Researcher: The target is an adhesin from the Azotobacter group, possibly just one domain of it, and the binder is a nanobody.

Target sequence: MALMALLFSAGTLADNDIRLRNMQLITMSHKTYLQGTGVNISGHDLENVAIDLDILKAGQVVGSRIAEARAIGADEAWRIWLPIDIAGSDGFRVRNIRSTRATSEGTAAH

Starting nanobody: EVQLVESGGGVVQPGRSLRLSCAASGFFIDSYGMHWVRQAPGKGLEWIGNIKVEGETNYNPSLKSLVTISRDDSTNTLYLQMNSLRAEDTAIYYCARGKGERGRYDYWGKGTLVTVSS

Predicted structure:
């Protein structure tokens, strides 16, 4: 029934905690993947990391995808490899980066 | 399997320079903070410095002018350059992979011994 009250936890500061590098679409064997690297620059362990992506064809959004990592420790890099199964896609746009800072003192959303 | 193997130690005269190597396998060395730590006979562990994922280096202030940390991502190798060696630099030198927030390491090498002696 009730769904949520609550308490929330939302990592909404794109680019403050995760820096993306070398993000590109690649095609192998007729399949397209988003490849790149996410570096945890926050100084804290991060959990539930997600990158919300728009997938483009000729400049128009034709779909969306989410790249996820369960945990990325402070000063660690995540190697991103995400299948994109949308015919003709030739671009992407990062819409948002989300994560939660792990903390022993309570719940925090970032 | 994650492994770290240090090399380059040996006996060296005071005032000379020495470069230590740490060959990493089982992971990409540019995806973790990497550290050098040493232990002199009869003493505790002493942090020498680190190199962060994006390349920034940080050093123990007492050693800053004497050491340089670098890495070669293409050979997956970490380096420690030590200059103007002194007898008190005699120690076993370890490389270590950072794990999460500061002060933690999840993998260490077996170490390489450096003896600075006349």
């Amino acid at each position: 029934m009730a769904l949520m009250a609550l308490l929330f936890s939302a990592g909404t500061l794109a680019d403050n905690d995760i820096r993306l590098r070398n993000m590109q679409l690649i095609t192998m064997s007729h399949k397209t993947y988003l490849q790149g690297t996410g570096v945890n620059i926050s100084g804290h362990d991060l959990e539930n990391v997600a990158i919300d992506l728009d997938i483009l064809k000729a400049g128009q959004v034709v779909g969306s995808r989410i790249a996820e990592a369960r945990a990325i420790g402070a000063d660690e890099a995540w190697r991103i490899w995400l299948p994109i199964d949308i015919a003709g896609s030739d671009g992407f746009r990062v819409r948002n980066i989300r994560s939660t800072r792990a903390t022993s003192e309570g719940t925090a959303a970032h | 399997e994650v492994q770290l193997v240090e090399s380059g130690g040996g006996v060296v005269q005071p005032g000379r320079s020495l470069r230590l190597s740490c060959a990493a396998s089982g992971f990409f060395i540019d995806s973790y903070g990497m550290h050098w730590v040493r232990q002199a006979p009869g003493k505790g562990l002493e942090w020498i410095g680190n190199i962060k994922v994006e390349g920034e280096t940080n050093y123990n202030p007492s050693l800053k002018s004497l050491v340089t940390i670098s890495r070669d991502d293409s050979t997956n190798t970490l380096y420690l350059q030590m200059n103007s060696l002194r007898a008190e630099d005699t120690a076993i030198y370890y490389c270590a992979r950072g794990k999460g927030e500061r002060g933690r390491y999840d993998y260490w090498g077996k170490g390489t011994l450096v003896t600075v002696s006349s």

Where does the nanobody sit?

Modeller: On a patch of strands and loops. Numbering sequentially along each chain, with no antibody scheme, CDR1 lies along the target strand from Asp75 to Arg79. CDR2 meets that strand too and reaches target Arg19, Arg21 and Val39, while CDR3 touches target Glu76 and the loop residues His44 and Asp45. Every structure and binding effect we discuss is a computed prediction, not a measurement.

Researcher: Does the nanobody lose affinity with lysine 99 to arginine, in CDR3?

Modeller: No, it gains predicted affinity. The lysine only grazes target Glu76, whereas the arginine rests against it and forms a salt bridge. Its broad guanidinium group probably reaches the carboxylate more easily. This variant becomes the baseline, the design the next trial builds on.

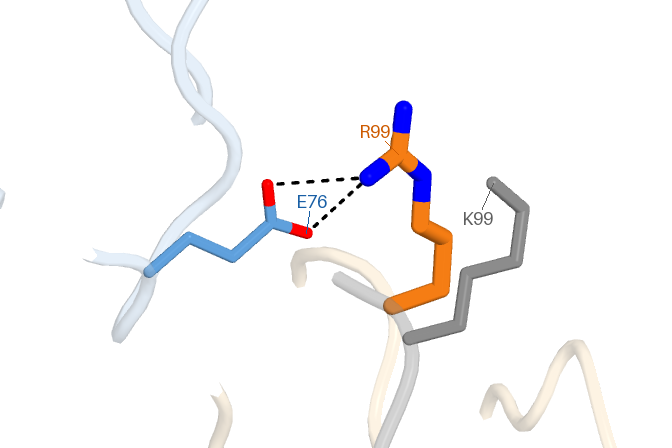
Lysine 99 to arginine beside target Glu76, with the old side chain gray, the new one orange and the target blue. The close-ups each come from a single predicted structure, whose polar contacts are dashed; only those that persist from model to model count as bonds in the text.

Researcher: I only have budget for variants that improve binding. Does arginine 102 to serine qualify?

Modeller: It qualifies; predicted binding goes up. Neither residue makes a lasting contact with the target from this CDR3 position, so the contacts don't explain the gain. Ser102 joins the baseline.

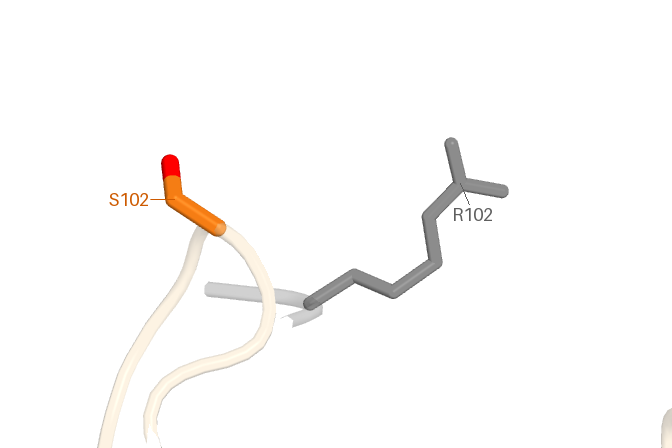
Arginine 102 to serine, with no target residue near enough to draw.

Researcher: Before I order aspartate 30 to glutamine, does it hurt binding?

Modeller: Yes, modelled binding suffers badly. In this baseline the CDR1 aspartate only brushes target Ala77 and Arg79, as does the glutamine. Elsewhere, though, binder Arg99 loses its packing and salt bridge with target Glu76, and binder Gly100 its backbone hydrogen bond to the same residue. That suggests an indirect shift in how the nanobody sits. Asp30 stays.

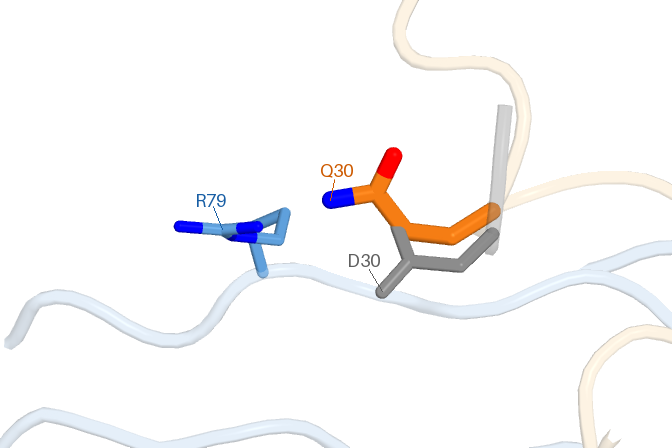
Aspartate 30 to glutamine, with target Arg79.

Researcher: Does phenylalanine 28 to isoleucine, also in CDR1, cost affinity?

Modeller: Yes, predicted affinity is lost. Both side chains lie against target Arg79, though a flat ring may suit the arginine better than a branched chain does. A salt bridge between binder Arg104 and target Asp45 also disappears, so the cause is uncertain. The baseline keeps Phe28.

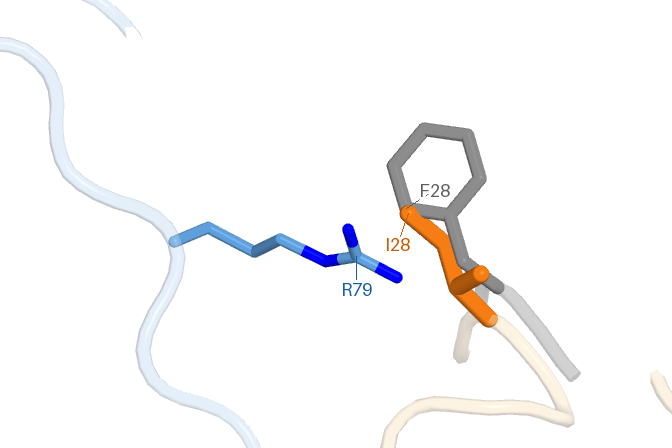
Phenylalanine 28 to isoleucine, with target Arg79.

Researcher: Does glycine 33 to arginine earn a place in my budget?

Modeller: It does; computed binding improves. The CDR1 glycine makes a backbone-to-backbone hydrogen bond with target Asp75. Arginine instead packs against that aspartate and pairs with its charge, which seems to outweigh losing the salt bridge from binder Arg104 to target Asp45. Arg33 is carried forward.

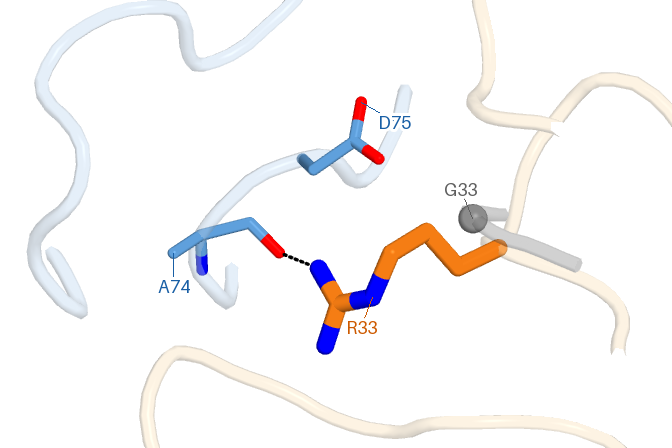
Glycine 33 to arginine, with target Ala74 and Asp75.

Researcher: Would tyrosine 32 to lysine, next door, hurt binding?

Modeller: Yes, binding is predicted to suffer. The tyrosine leans on target Glu76, and lysine keeps that contact while adding a salt bridge. However, binder Arg99 loses its own packing and bridge with Glu76, and binder Arg33 stops packing against target Asp75. The lysine may be competing for an acid that already has a partner. Tyr32 stays.

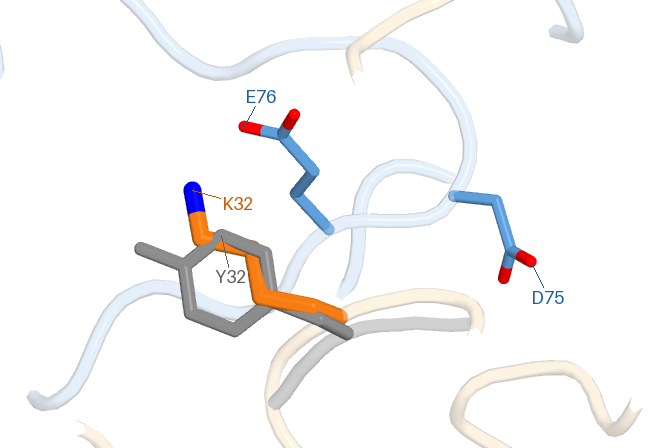
Tyrosine 32 to lysine, with target Asp75 and Glu76.

Researcher: Is affinity lost with tyrosine 32 to proline and glycine 98 to isoleucine together?

Modeller: Yes, the predicted loss is large. In the baseline, Tyr32 rests on target Glu76 and Gly98, in CDR3, just skims it. The variant has no reliable placement, so its contacts are unknown. Proline restricts the backbone and isoleucine adds bulk, so either could distort a loop, but this trial can't separate them. Neither is kept.

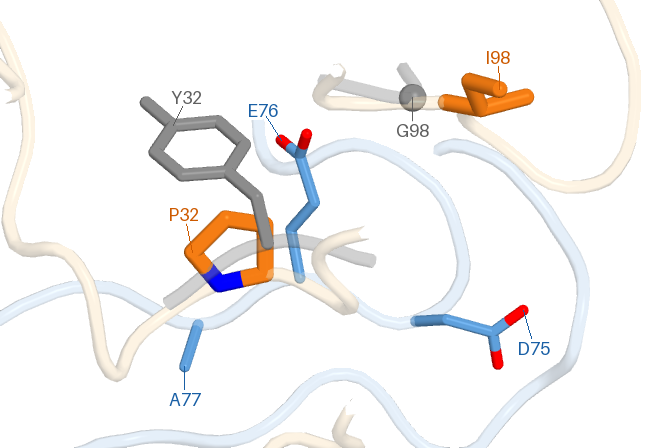
Tyrosine 32 to proline and glycine 98 to isoleucine, with target Asp75, Glu76 and Ala77.

Researcher: Does arginine 99 to threonine qualify as an improvement?

Modeller: It doesn't; predicted binding falls sharply. The arginine packs and pairs with target Glu76, while the threonine variant can't be positioned with confidence. A short, neutral side chain presumably lacks both the reach and the charge for that job. Arg99 remains.

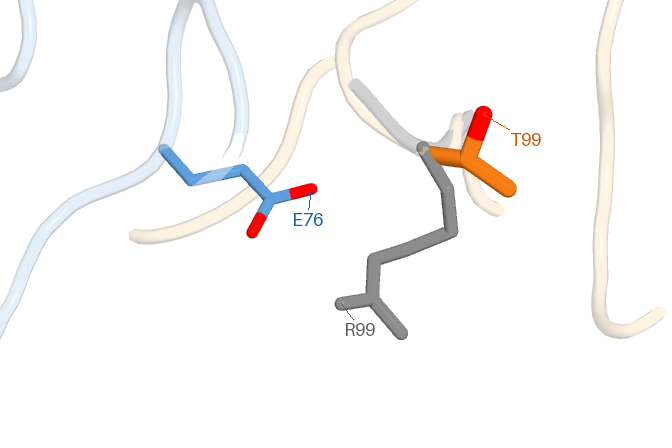
Arginine 99 to threonine, laid onto the baseline's pose, with target Glu76.

Researcher: Before tyrosine 32 to phenylalanine goes on the order sheet, does it do harm?

Modeller: No, it's predicted to be essentially neutral. Phenylalanine sits against target Glu76 as tyrosine does, which suggests that the ring makes the useful contact and the hydroxyl adds little. With no gain, the baseline keeps tyrosine.

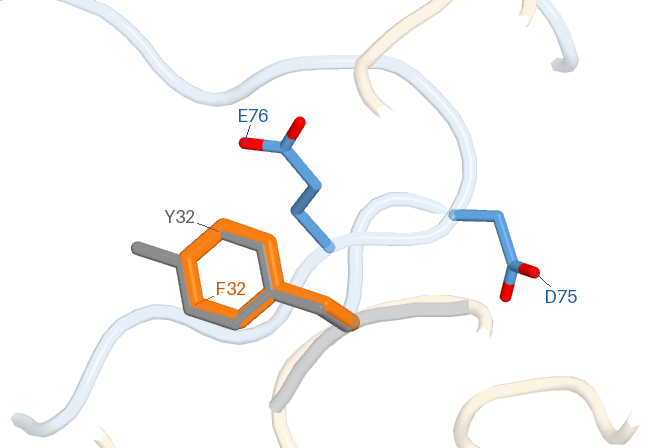
Tyrosine 32 to phenylalanine, with target Asp75 and Glu76.

Researcher: Does the glutamate 101 to valine variant lose affinity?

Modeller: No, modelled affinity is preserved. This CDR3 glutamate packs against target His44 and Asp45 and hydrogen-bonds to both, but also brings its negative charge close to that aspartate. Valine keeps only the packing and a backbone hydrogen bond with Asp45. Lost contacts and relieved repulsion may roughly cancel. Glu101 stays.

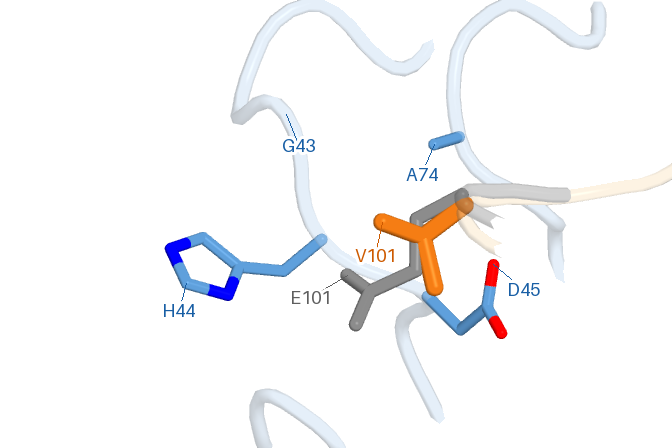
Glutamate 101 to valine, with target Gly43, His44, Asp45 and Ala74.

Researcher: If I pay only for gains, is tyrosine 32 to asparagine worth it?

Modeller: No, expected binding drops steeply. Where the ring lies against target Glu76, asparagine hardly reaches it or Asp75. Binder Arg33 also loses its salt bridge to target Asp75, while target Glu76 loses packing from binder Arg99 and the hydrogen bond from binder Gly100. The ring therefore seems to support the surrounding contacts, and Tyr32 is retained.

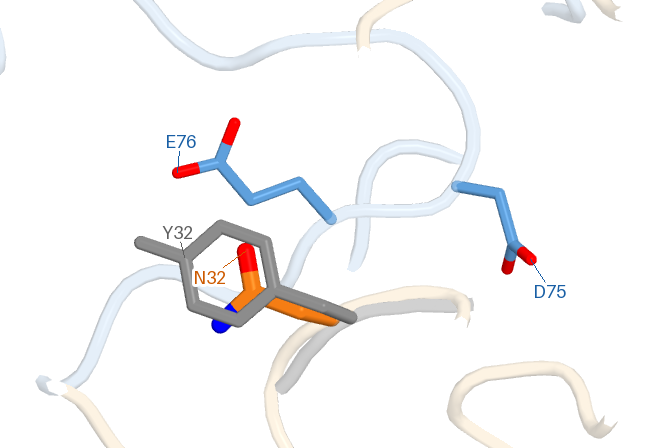
Tyrosine 32 to asparagine, with target Asp75 and Glu76.

Researcher: Does glutamate 54 to threonine, in CDR2, hurt binding?

Modeller: Yes, predicted binding weakens. The glutamate lies against target Arg19 and Val39 and forms salt bridges with target Arg19 and Arg21. Threonine gives those up for a glancing contact with target Asp75. This basic corner of the site appears to prefer an acid, so Glu54 stays.

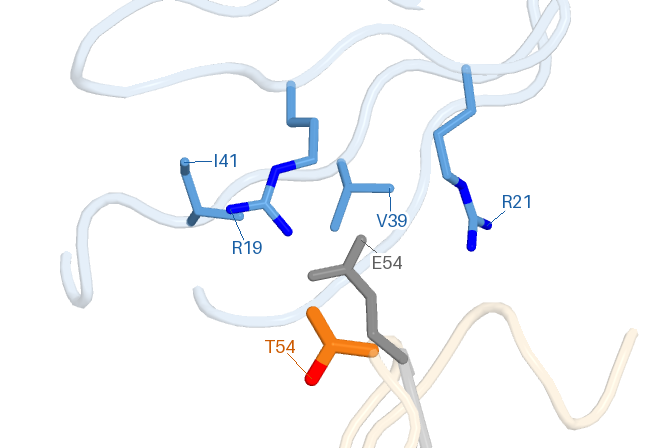
Glutamate 54 to threonine, with target Arg19, Arg21, Val39 and Ile41.

Researcher: Does combining serine 31 to phenylalanine with tyrosine 105 to leucine cost affinity?

Modeller: No, computed affinity rises. In CDR1, Phe31 keeps the serine's backbone-to-backbone hydrogen bond with target Ala77 and adds packing against target Thr37, Ala77, Trp78 and Arg79. Binder Asp30 loses a salt bridge it makes with target Arg79 in the current baseline. Position 105, in CDR3, has no persistent target contact before or after. The new packing is a plausible cause, but neither mutation is tried alone. Both enter the baseline.

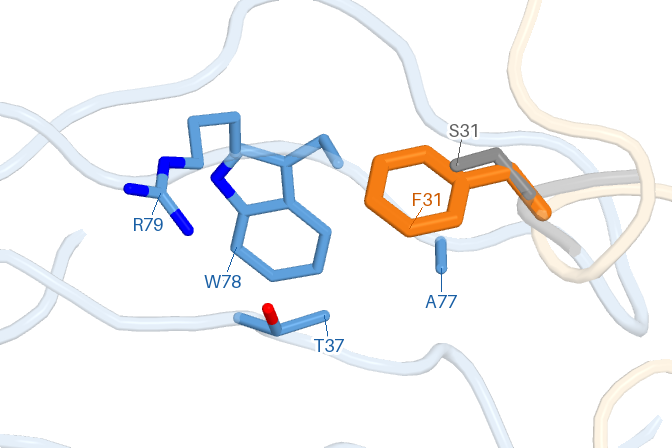
Serine 31 to phenylalanine, with target Thr37, Ala77, Trp78 and Arg79.

Researcher: Does tyrosine 32 to phenylalanine plus glycine 100 to asparagine make the budget?

Modeller: It doesn't; predicted binding is far weaker. The baseline holds target Glu76 with the Tyr32 ring and the Gly100 backbone, and the variant has no trustworthy pose to compare. Since Phe32 alone is neutral in an earlier baseline, suspicion falls on Asn100, perhaps because CDR3 needs glycine's small size or flexibility there. Neither mutation is adopted.

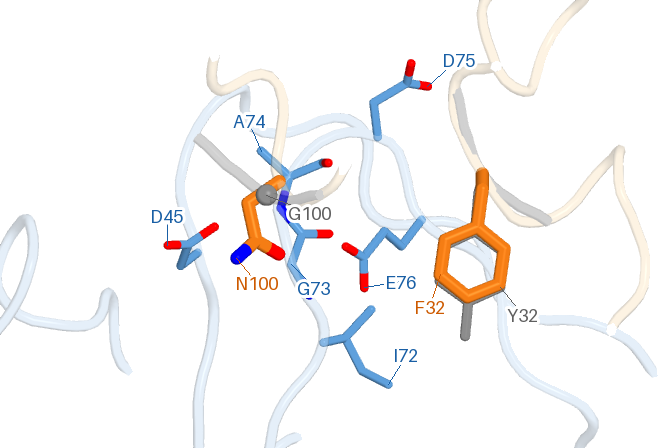
Glycine 100 to asparagine and tyrosine 32 to phenylalanine, laid onto the baseline's pose, with target Asp45 and Ile72 through Glu76.

Researcher: Before I order arginine 33 to lysine, does binding suffer?

Modeller: Yes, it's predicted to. Lysine still rests against target Asp75, but lacks the arginine's salt bridge to it and the hydrogen bond to the backbone of target Ala74. The charge is unchanged, so the guanidinium's reach and extra hydrogen-bond donors probably make the difference. Arg33 stays.

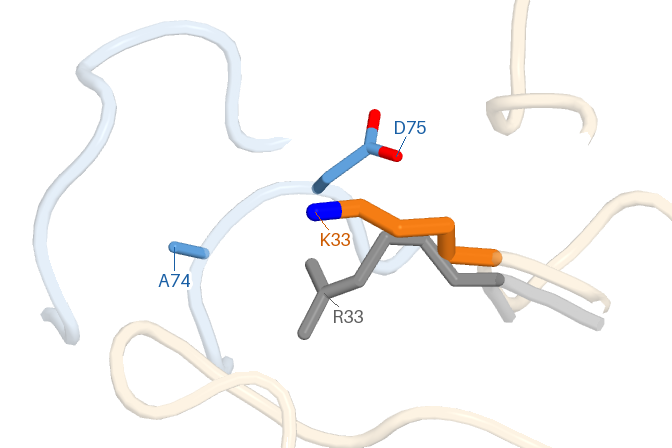
Arginine 33 to lysine, with target Ala74 and Asp75.

Researcher: Does arginine 99 to tyrosine, paired with glycine 100 to asparagine, lose affinity?

Modeller: Yes, a great deal of predicted affinity is lost. Both original residues engage target Glu76, one by packing and a salt bridge, the other through its backbone. The variant's placement is too uncertain to read contacts from. Removing the charge and replacing the glycine could each contribute, and the baseline is unchanged.

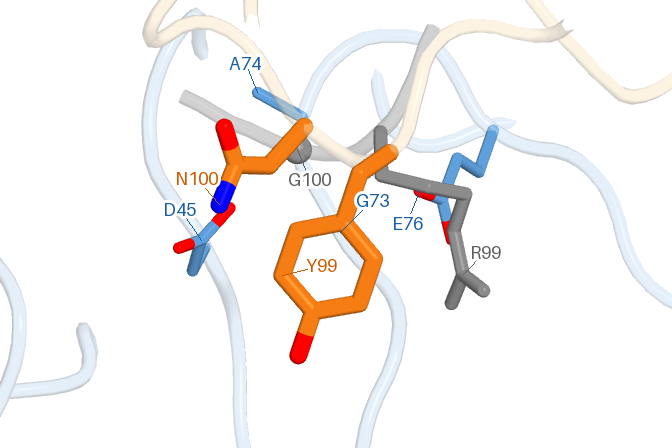
Arginine 99 to tyrosine and glycine 100 to asparagine, laid onto the baseline's pose, with target Asp45, Gly73, Ala74 and Glu76.

Researcher: Would valine 53 to arginine with glutamate 101 to glutamine qualify for funding?

Modeller: It wouldn't; modelled binding drops a long way. Val53, in CDR2, nestles against target Val39, Asp75 and Glu76, with a backbone hydrogen bond to Asp75, while binder Glu101 hydrogen-bonds to target His44 and Asp45. No dependable pose emerges for the variant. Since position 101 tolerates valine, crowding by Arg53 is a reasonable guess, but the mutations aren't separated. Neither is kept.

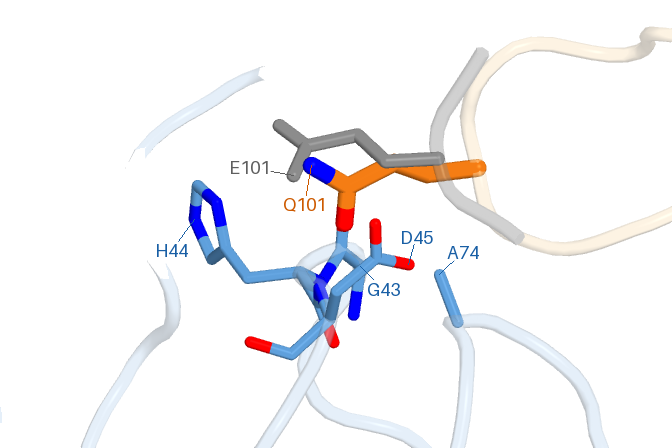
Glutamate 101 to glutamine, laid onto the baseline's pose, with target Gly43, His44, Asp45 and Ala74.

Researcher: Which design comes out best overall?

Modeller: The one combining serine 31 to phenylalanine, glycine 33 to arginine, lysine 99 to arginine, arginine 102 to serine and tyrosine 105 to leucine. It is predicted to bind far better than the start, and its interface is modelled with confidence.

Its sequence is: EVQLVESGGGVVQPGRSLRLSCAASGFFIDFYRMHWVRQAPGKGLEWIGNIKVEGETNYNPSLKSLVTISRDDSTNTLYLQMNSLRAEDTAIYYCARGRGESGRLDYWGKGTLVTVSS

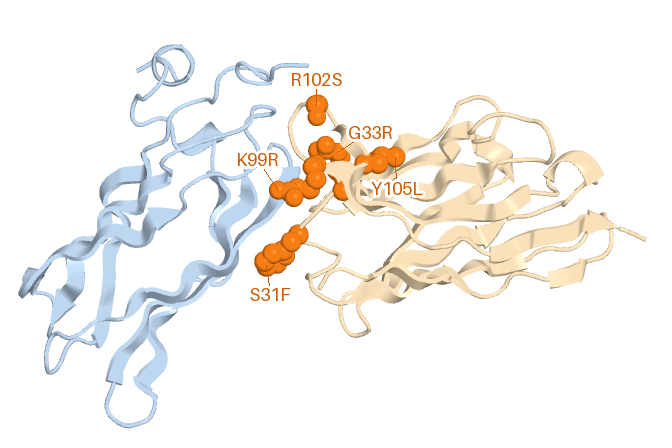
The whole final complex, with the target pale blue, the binder pale orange and the side chains that differ from the start as orange spheres.

Researcher: So what does this target want from a binder?

Modeller: The predictions favor arginines at binder positions 33 and 99, paired with target Asp75 and Glu76; lysine does less well at both. They favor an aromatic ring at binder position 32, either tyrosine or phenylalanine, and glutamate at 54 facing target Arg19. Binder Phe31 adds packing around target Trp78, though its benefit is seen only alongside Leu105. Binder Val53 and Gly100 look worth keeping, on the evidence of paired mutations, while position 101 accepts glutamate or valine.

On the binder, the predictions argue against lysine or asparagine at 32 and threonine at 54 or 99. They also call for care at the margins, where Phe28 beats isoleucine, Asp30 far outdoes glutamine and Ser102 beats arginine, without a clear explanation from their own contacts. A new salt bridge is best avoided if it comes at the expense of the existing hold on target Asp75 and Glu76.